# A nanobody interface on a bacterial winged helix-turn-helix domain

## The covered surface

The binder covers a mixed surface on its target, a bacterial winged helix-turn-helix domain. A helical face presents small hydrophobic residues among charged ones, beside strands joined by a loop that carries an aspartate. All structures and binding effects described here come from computation, and experiments might show otherwise.

Target sequence: MNLSLITREAVLAAMAECDHVGRDRFLEIYGFERARRYVLRHDGVHYDSKAIIGVAHRYVTGHPLTAGEFSGGRRTVGRLLTRLGFDVVTDGPR

Starting nanobody sequence: QVQLVESGGGLVQAEGSLRLSCLVSGDIGSPYILGWYRQAPGKQREFVARIDFFDYGIYADSVRGRFTISKDNSKKTLYLQMGSLQPEDTAVYYCRLDSSRDYWGQGTQVTVSS

Computed backbone of the complex, before any changes:
């Protein structure tokens, strides 16, 4: 799975969509669960980092990733978001 | 290549109103988020409000109900209408454009006297 296609503006677009439709509806539409460990924090708003990246893929390729297609862990989603300049915080122990 | 220039700051009495403007020059991509941040002396810069390319606004709790963010795409201008101003709102206010990269204006001073 090549997450390197995900751009900063695609992440911003996914966040804007989440803000617009609401967190629970966003997760339901795209088939993601609430983040268990690593969350994207932006301007005091917390986002489910795996869901955001999955939907950001749609803004680059036209197709969202499903939850089963990639890992939401530190080395995948967390590293990508940090590289794109986003703040990723730990939402507690695992 | 992208420049942000804030204006409209000044001295205002408590309970007064003020409107800040941010002129965005250059070619801004889409998607994007425009926002206002502020920094009081000796404090960390804090989020005030932002508006996305869907025109959806998000506000810090401390300003909700008193401030309104808006934009005029034809004038390439972001606005912050500030009402019911209090001394605690005294700060330098910064415009931000977040897109493929992050751009900041130079800031405009707002001083609220009691």
């Amino acid at each position: 799975m090549n997450l390197s296609l995900i751009t900063r503006e695609a992440v911003l677009a996914a966040m804007a969509e989440c803000d617009h439709v609401g967190r629970d509806r966003f997760l339901e539409i795209y088939g993601f669960e609430r983040a268990r460990r690593y969350v994207l924090r932006h301007d005091g708003v917390h986002y489910d980092s795996k869901a955001i990246i999955g939907v950001a893929h749609r803004y680059v390729t036209g197709h969202p990733l499903t939850a089963g297609e990639f890992s939401g862990g530190r080395r995948t989603v967390g590293r990508l978001l940090t590289r794109l300049g986003f703040d990723v915080v730990t939402d507690g122990p695992r | 290549q992208v420049q942000l220039v804030e204006s409209g700051g000044g001295l205002v009495q408590a309970e007064g109103s003020l409107r800040l403007s941010c002129l965005v020059s250059g070619d801004i991509g889409s998607p994007y988020i425009l926002g206002w941040y502020r920094q009081a002396p000796g404090k960390q810069r804090e989020f005030v409000a932002r508006i996305d390319f869907f025109d959806y606004g998000i506000y810090a709790d401390s300003v909700r109900g008193r401030f309104t963010i808006s934009k005029d795409n034809s004038k390439k201008t972001l606005y912050l209408q500030m009402g019911s101003l209090q001394p605690e709102d005294t700060a330098v206010y910064y415009c931000r454009l977040d897109s493929s990269r992050d751009y900041w204006g130079q800031g405009t001073q707002v001083t609220v006297s009691s």

Numbering runs sequentially along each chain and follows no antibody scheme. Initially, binder CDR1 lies against target E9, L12 and A13, and CDR2 extends from A13 past A16 and D19 to the strands. Framework residues meet target D43 in the loop, while CDR3 approaches target R8. Each round is compared with the parent sequence, the best design up to that point.

## The three CDR loops

In round 1, introducing D102V into CDR3 increases the binder's predicted affinity. The aspartate has no steady target contact, and the valine only grazes target R8. New interactions appear nearby: binder R96 forms a salt bridge with target D43, D98 hydrogen-bonds to target H42, and S99 gains a backbone hydrogen bond with target R8. The benefit is probably indirect, through the way CDR3 settles. V102 is carried forward.

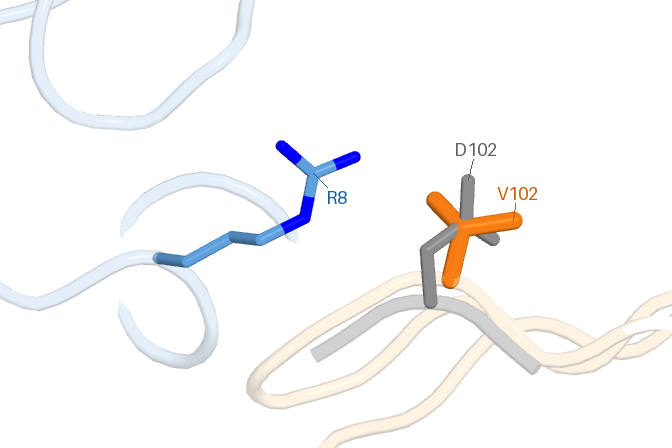
D102V near target R8, with the old side chain in gray, the new one in orange and target residues in blue, as in all close-ups. Dashes in these pictures mark polar contacts in a single prediction; some don't hold up in repeat predictions, and the text doesn't count them.

The predicted outcome of round 2, F54R+I58H in CDR2, is a large loss relative to the parent sequence. F54 rests on target A16 and E17, whereas the arginine hydrogen-bonds to target Y59 and the A13 backbone. H58 keeps the isoleucine's contact with target D19 but loses V45. Binder F53 also leaves A16, and Y56 moves from D19 to H20. The new hydrogen bonds apparently fail to compensate for the rearranged packing, though neither replacement can be blamed alone.

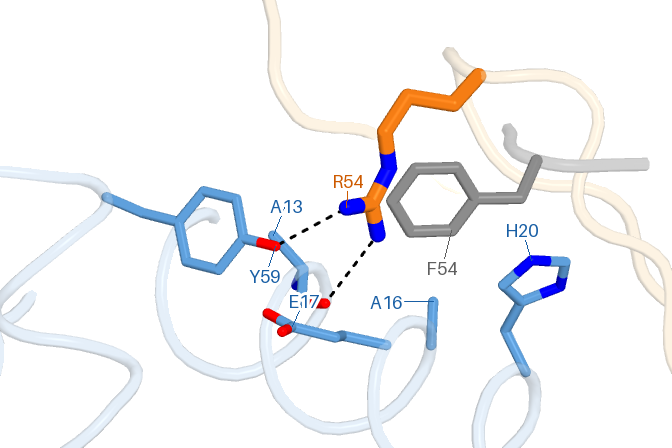
F54R with target A13, A16, E17, H20 and Y59.

For the P31V+I58V variant of round 3, the modelled interface binds worse. In CDR1, V31 covers target E9 and A13 as the proline does. The shorter V58 scarcely reaches target D19 and V45, and binder D98 loses its hydrogen bond to target H42. Reduced reach at position 58 is a plausible contributor.

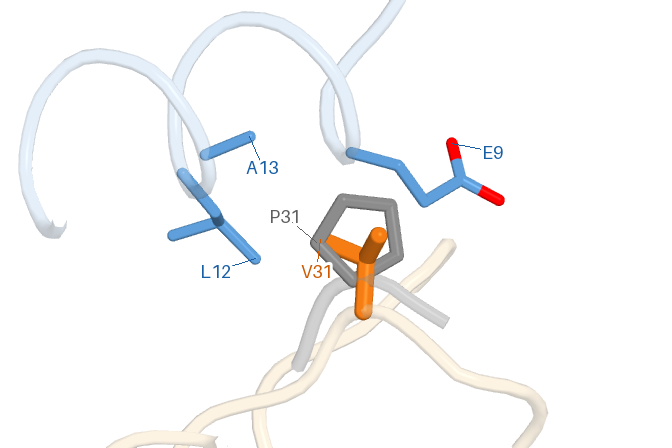
P31V with target E9, L12 and A13.

## Charged and polar positions in CDR3 and CDR2

Round 4 alters CDR3 by D98T+S99Y, and the predicted grip is greatly loosened. In the parent sequence, D98 forms a salt bridge with target R8, lies against L12 and hydrogen-bonds to H42, while S99 has its backbone bond with R8. Threonine removes the charge, and tyrosine adds considerable bulk next door. The variant has no reliable modelled placement, so its contacts cannot be interpreted.

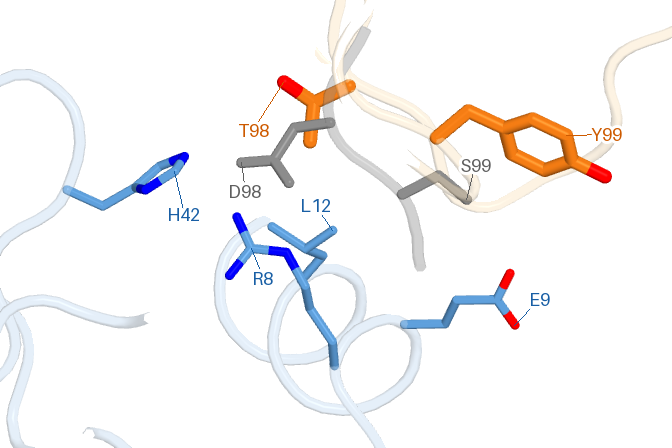
D98T+S99Y with target R8, E9, L12 and H42.

Against the target, F54R+D98I in round 5 makes for a much worse predicted binder. Again, no convincing bound arrangement emerges. Isoleucine might suit target L12, but its side chain can neither pair with R8 nor hydrogen-bond to H42. The accompanying arginine, which replaces the ring on target A16 and E17, may share responsibility.

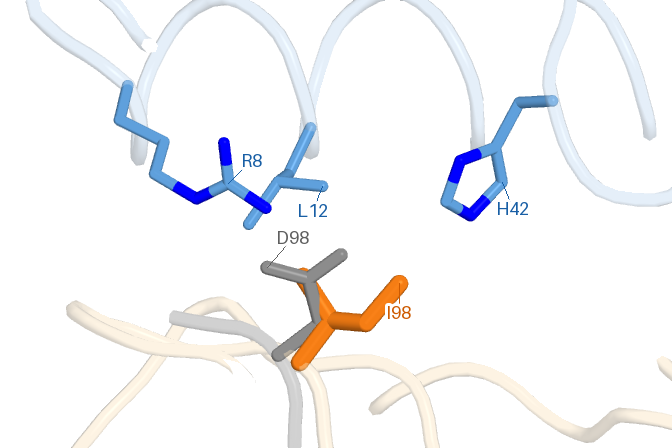
D98I with target R8, L12 and H42.

Introducing Y56F+V102D in round 6 sharply decreases the expected affinity. In CDR2, F56 lacks the hydroxyl but still lies against target D19, and D102 grazes target R8 just as the valine does. These contacts do not explain the decline. Its direction agrees with round 1, which this reverses, but Y56F may also contribute.

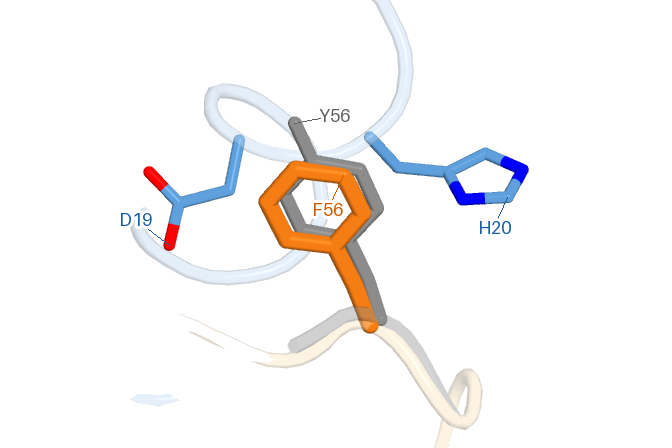
Y56F with target D19 and H20.

The computed outcome for R50S+V102K, in round 7, is a large loss. R50 of CDR2 links the target's helical face to its loop and strands, forming salt bridges with D19 and D43 and hydrogen bonds with H42 and Y47. Serine has neither the charge nor the length to do so, while K102 puts a positive charge near target R8. Either could matter, and the variant's position on the target is uncertain.

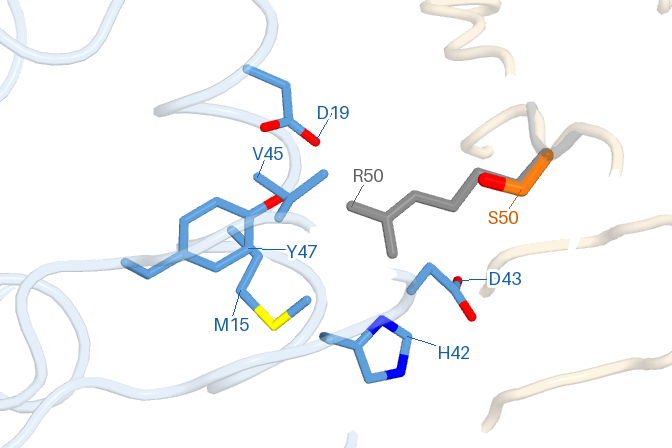
R50S, with the variant laid onto the earlier design's pose, beside target M15, D19, H42, D43, V45 and Y47.

## The helical face and its margins

For the P31F+R101G variant of round 8, the interface is predicted to bind better. F31 retains the proline's contacts with target E9 and A13 and extends to Y59, a natural partner for an aromatic ring. Position 101 in CDR3 only brushes target R8 before and after, but glycine removes a potentially repulsive charge and adds flexibility. Binder S100 now meets target E9, while S99 loses its backbone bond with R8. Both replacements are kept, their contributions unresolved.

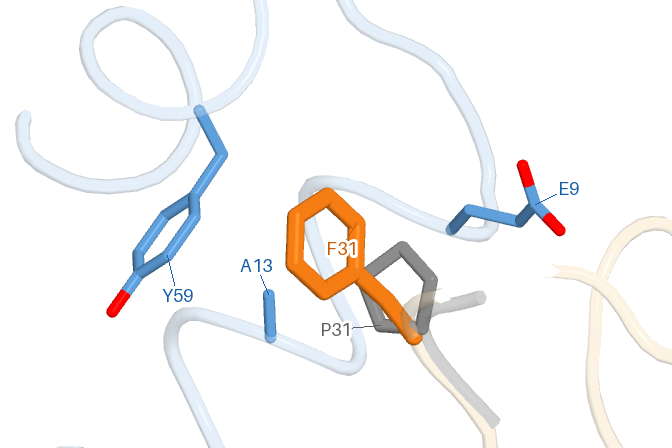
P31F with target E9, A13 and Y59.

Round 9 alters the binder by I58M+D98E, leaving its modelled grip about as it was. Methionine covers target D19 and V45 as isoleucine does. Glutamate preserves the salt bridge to target R8, the L12 contact and the H42 hydrogen bond. It also packs against H42 but approaches the like-charged target D43, effects that may cancel. The parent sequence is retained.

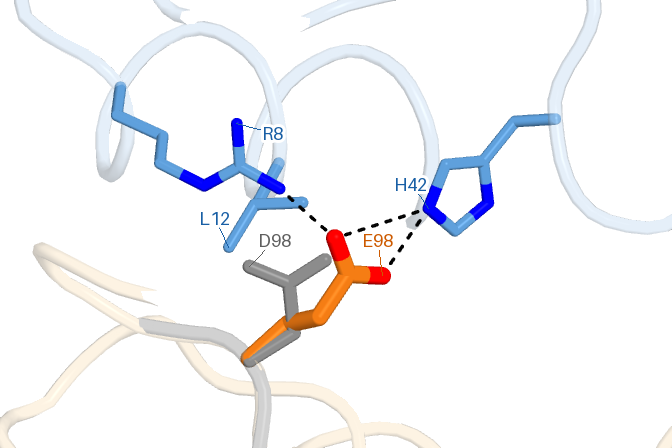
D98E with target R8, L12 and H42.

In round 10, S30K+F54K makes for a better predicted binder, and both lysines are carried forward. In CDR1, K30 only skims target E9, as the serine does, and K54 gives up the packing on target A16 and E17 without finding a steady partner. Direct contacts do not account for the gain. Longer-range attraction to the acidic helical face is possible, although both variants containing R54 fare poorly, so added positive charge is no guarantee.

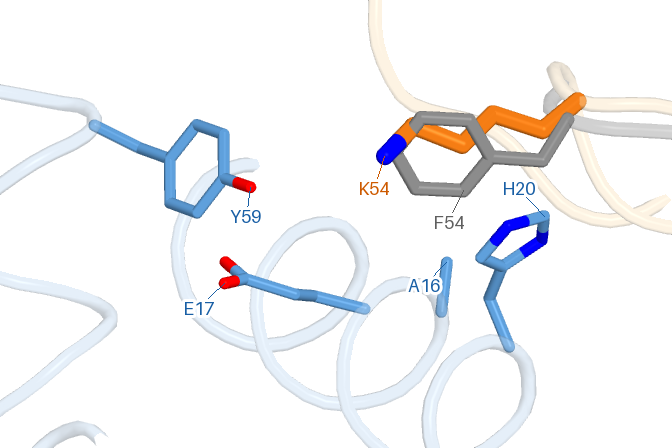
F54K with target A16, E17, H20 and Y59.

Introducing F31K+I58Y in round 11 greatly decreases the predicted affinity. Lysine removes the ring that spans target E9, A13 and Y59, and tyrosine puts a bulky ring where isoleucine meets target D19. Lost packing or crowding could be responsible, but the complex is too uncertain to distinguish them.

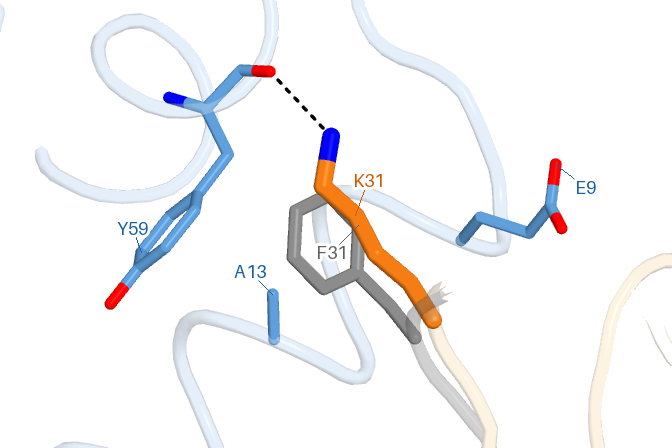
F31K with target E9, A13 and Y59.

## Side chains facing the target's charges

The modelled outcome of round 12, D52N+D98S, is a loss. In CDR2, N52 keeps the contact with target A16 and removes a like charge near target D19, which would ordinarily help. S98, however, offers only a hydrogen bond to target R8 in place of the salt bridge, and loses L12 and H42. The cost at position 98 probably outweighs any relief at 52.

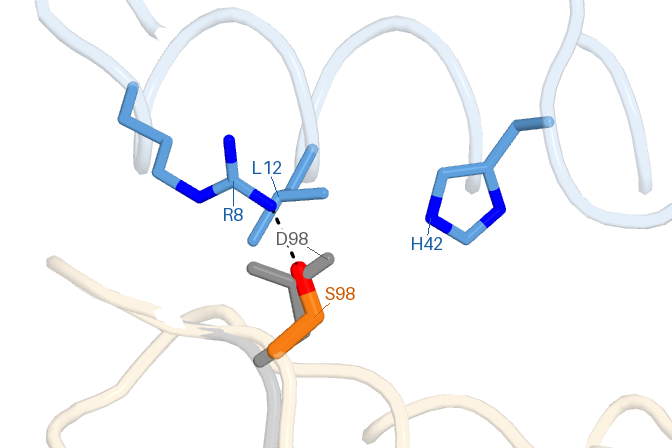
D98S with target R8, L12 and H42.

For the I58R variant of round 13, predicted binding is essentially no different. The isoleucine lies against target D19, whereas arginine forms a salt bridge with it and packs on V45. An exposed ion pair often repays little more than the cost of shedding water and ordering a long side chain, which may apply here. I58 stays.

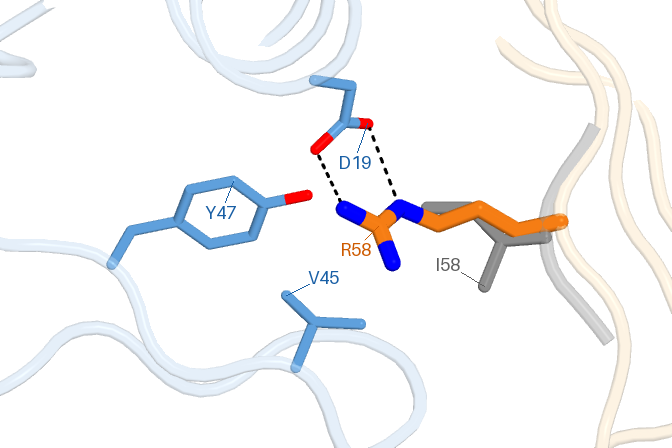
I58R with target D19, V45 and Y47.

Round 14 alters the binder by F31Y+R96Y, and its predicted grip is tightened. Y31 keeps the aromatic packing on target E9, A13 and Y59 and adds a backbone hydrogen bond with E9. In CDR3, Y96 exchanges the salt bridge to target D43 for a hydrogen bond and removes a positive charge near target R8. A neutral donor may suit a position between opposite charges, although the two effects are not separated. Both tyrosines join the parent sequence.

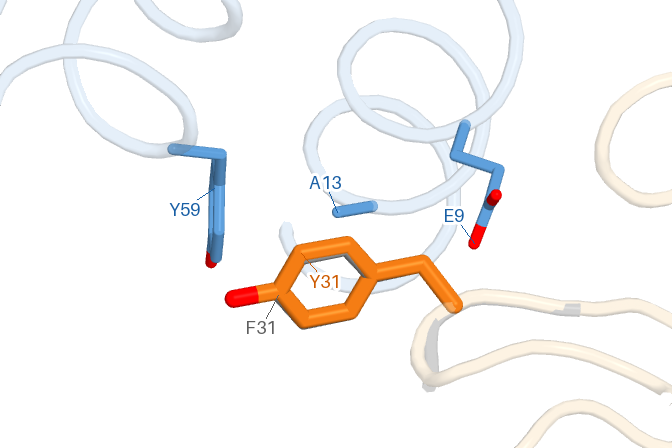
F31Y with target E9, A13 and Y59.

Against the target, R50F+I58V in round 15 makes for a far worse binder in the prediction, with no dependable placement. Phenylalanine cannot reproduce the arginine's bonds to target D19, D43, H42 and Y47, and valine shortens the side chain covering D19 and V45. As in round 7, the result suggests a need for R50 without isolating it.

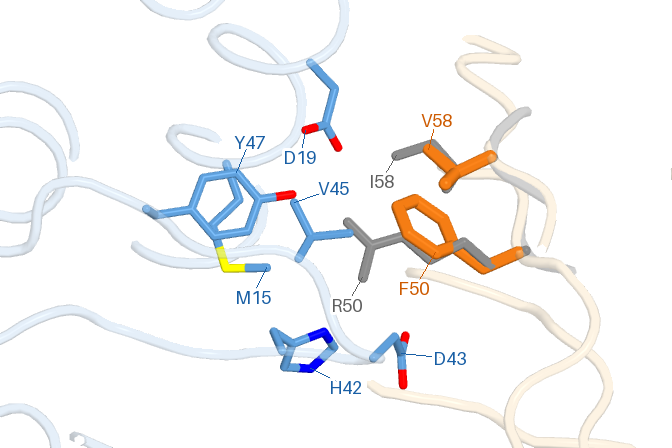
R50F+I58V, with the variant laid onto the earlier design's pose, beside target M15, D19, H42, D43, V45 and Y47.

Introducing K30T+D98Q in round 16 steeply decreases the computed affinity, and the binding geometry is unresolved. K30 has a backbone hydrogen bond with target E9 in this parent sequence, and threonine removes its charge. Glutamine resembles the glutamate tolerated in round 9 but cannot form a salt bridge with target R8. This points to charge at position 98, though K30T confounds the comparison.

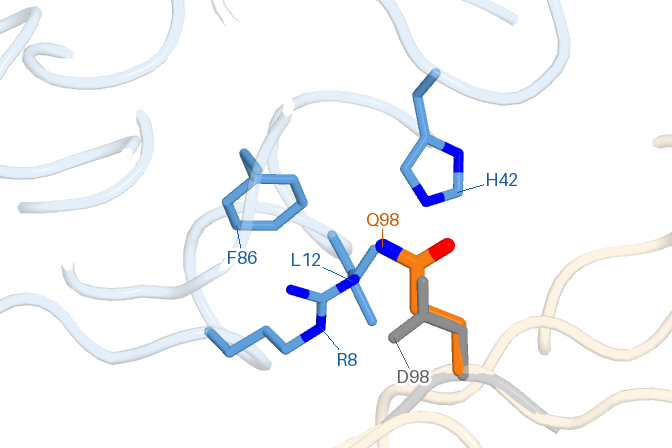
D98Q, with the variant laid onto the earlier design's pose, beside target R8, L12, H42 and F86.

The predicted outcome for Y56E+D98K, in round 17, is a large loss. Y56 rests on target D19 and H20, whereas glutamate, perhaps repelled by D19, makes no steady contact. K98 still hydrogen-bonds to target H42 but abandons R8 and L12 for a salt bridge with D43. Binder K30 and Y31 lose their backbone bonds with target E9, and R50 loses its bond to H42. The new ion pair thus appears to come at the expense of the wider interface.

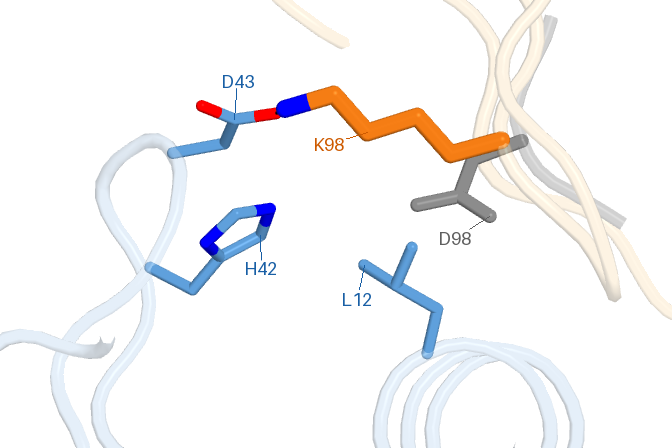
D98K, with the old binder laid onto the new pose, beside target L12, H42 and D43.

For the Y31T+I58V variant of round 18, the modelled interface binds worse. T31 touches target E9, L12 and A13 but does not reach Y59, and the backbone bonds from positions 30 and 31 to E9 disappear. V58 again makes only marginal contact with target D19 and V45. Both smaller side chains plausibly leave the surface less well covered.

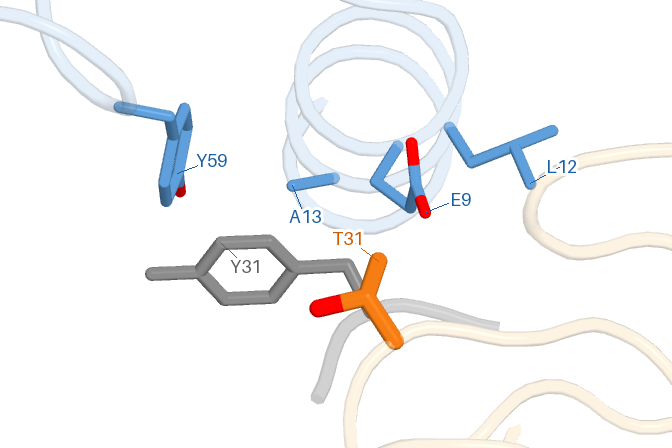
Y31T with target E9, L12, A13 and Y59.

## The interface as a whole

The best design is that of round 14, which differs from the start by S30K+P31Y+F54K+R96Y+R101G+D102V. It is predicted to bind far better, with a confidently modelled interface.

Final nanobody sequence: QVQLVESGGGLVQAEGSLRLSCLVSGDIGKYYILGWYRQAPGKQREFVARIDFKDYGIYADSVRGRFTISKDNSKKTLYLQMGSLQPEDTAVYYCYLDSSGVYWGQGTQVTVSS

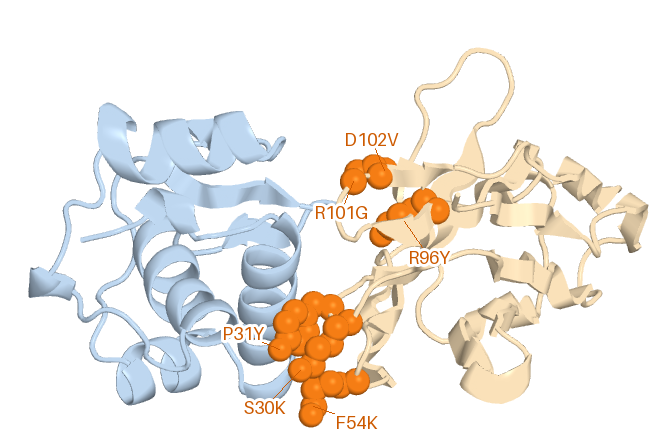
The whole final complex, with the target in pale blue, the binder in pale orange and side chains that differ from the start as orange spheres.

The predictions favor complementary charges at two binder positions: arginine at 50, bridging target D19 and D43, and an acid at 98, pairing with target R8 beside L12 and H42. Target D43 is further held by framework Y37 and F47 and by a hydrogen-bond donor, tyrosine, at 96. Along the helical face, the favored designs have an aromatic ring at 31 that reaches target Y59, with F53 on A13 and A16 and Y56 on D19 and H20. Position 58 accommodates isoleucine, methionine or arginine across target D19 and V45. At the margins, valine is preferred to aspartate at 102, while K30, K54 and G101 are supported only as parts of paired replacements.

The predictions argue against removing R50, neutralizing or reversing the charge at 98, replacing the ring at 31, and placing valine or a ring at 58, although all of this evidence comes from paired replacements. They also give no reason to pursue a new salt bridge or hydrogen bond at the expense of existing contacts.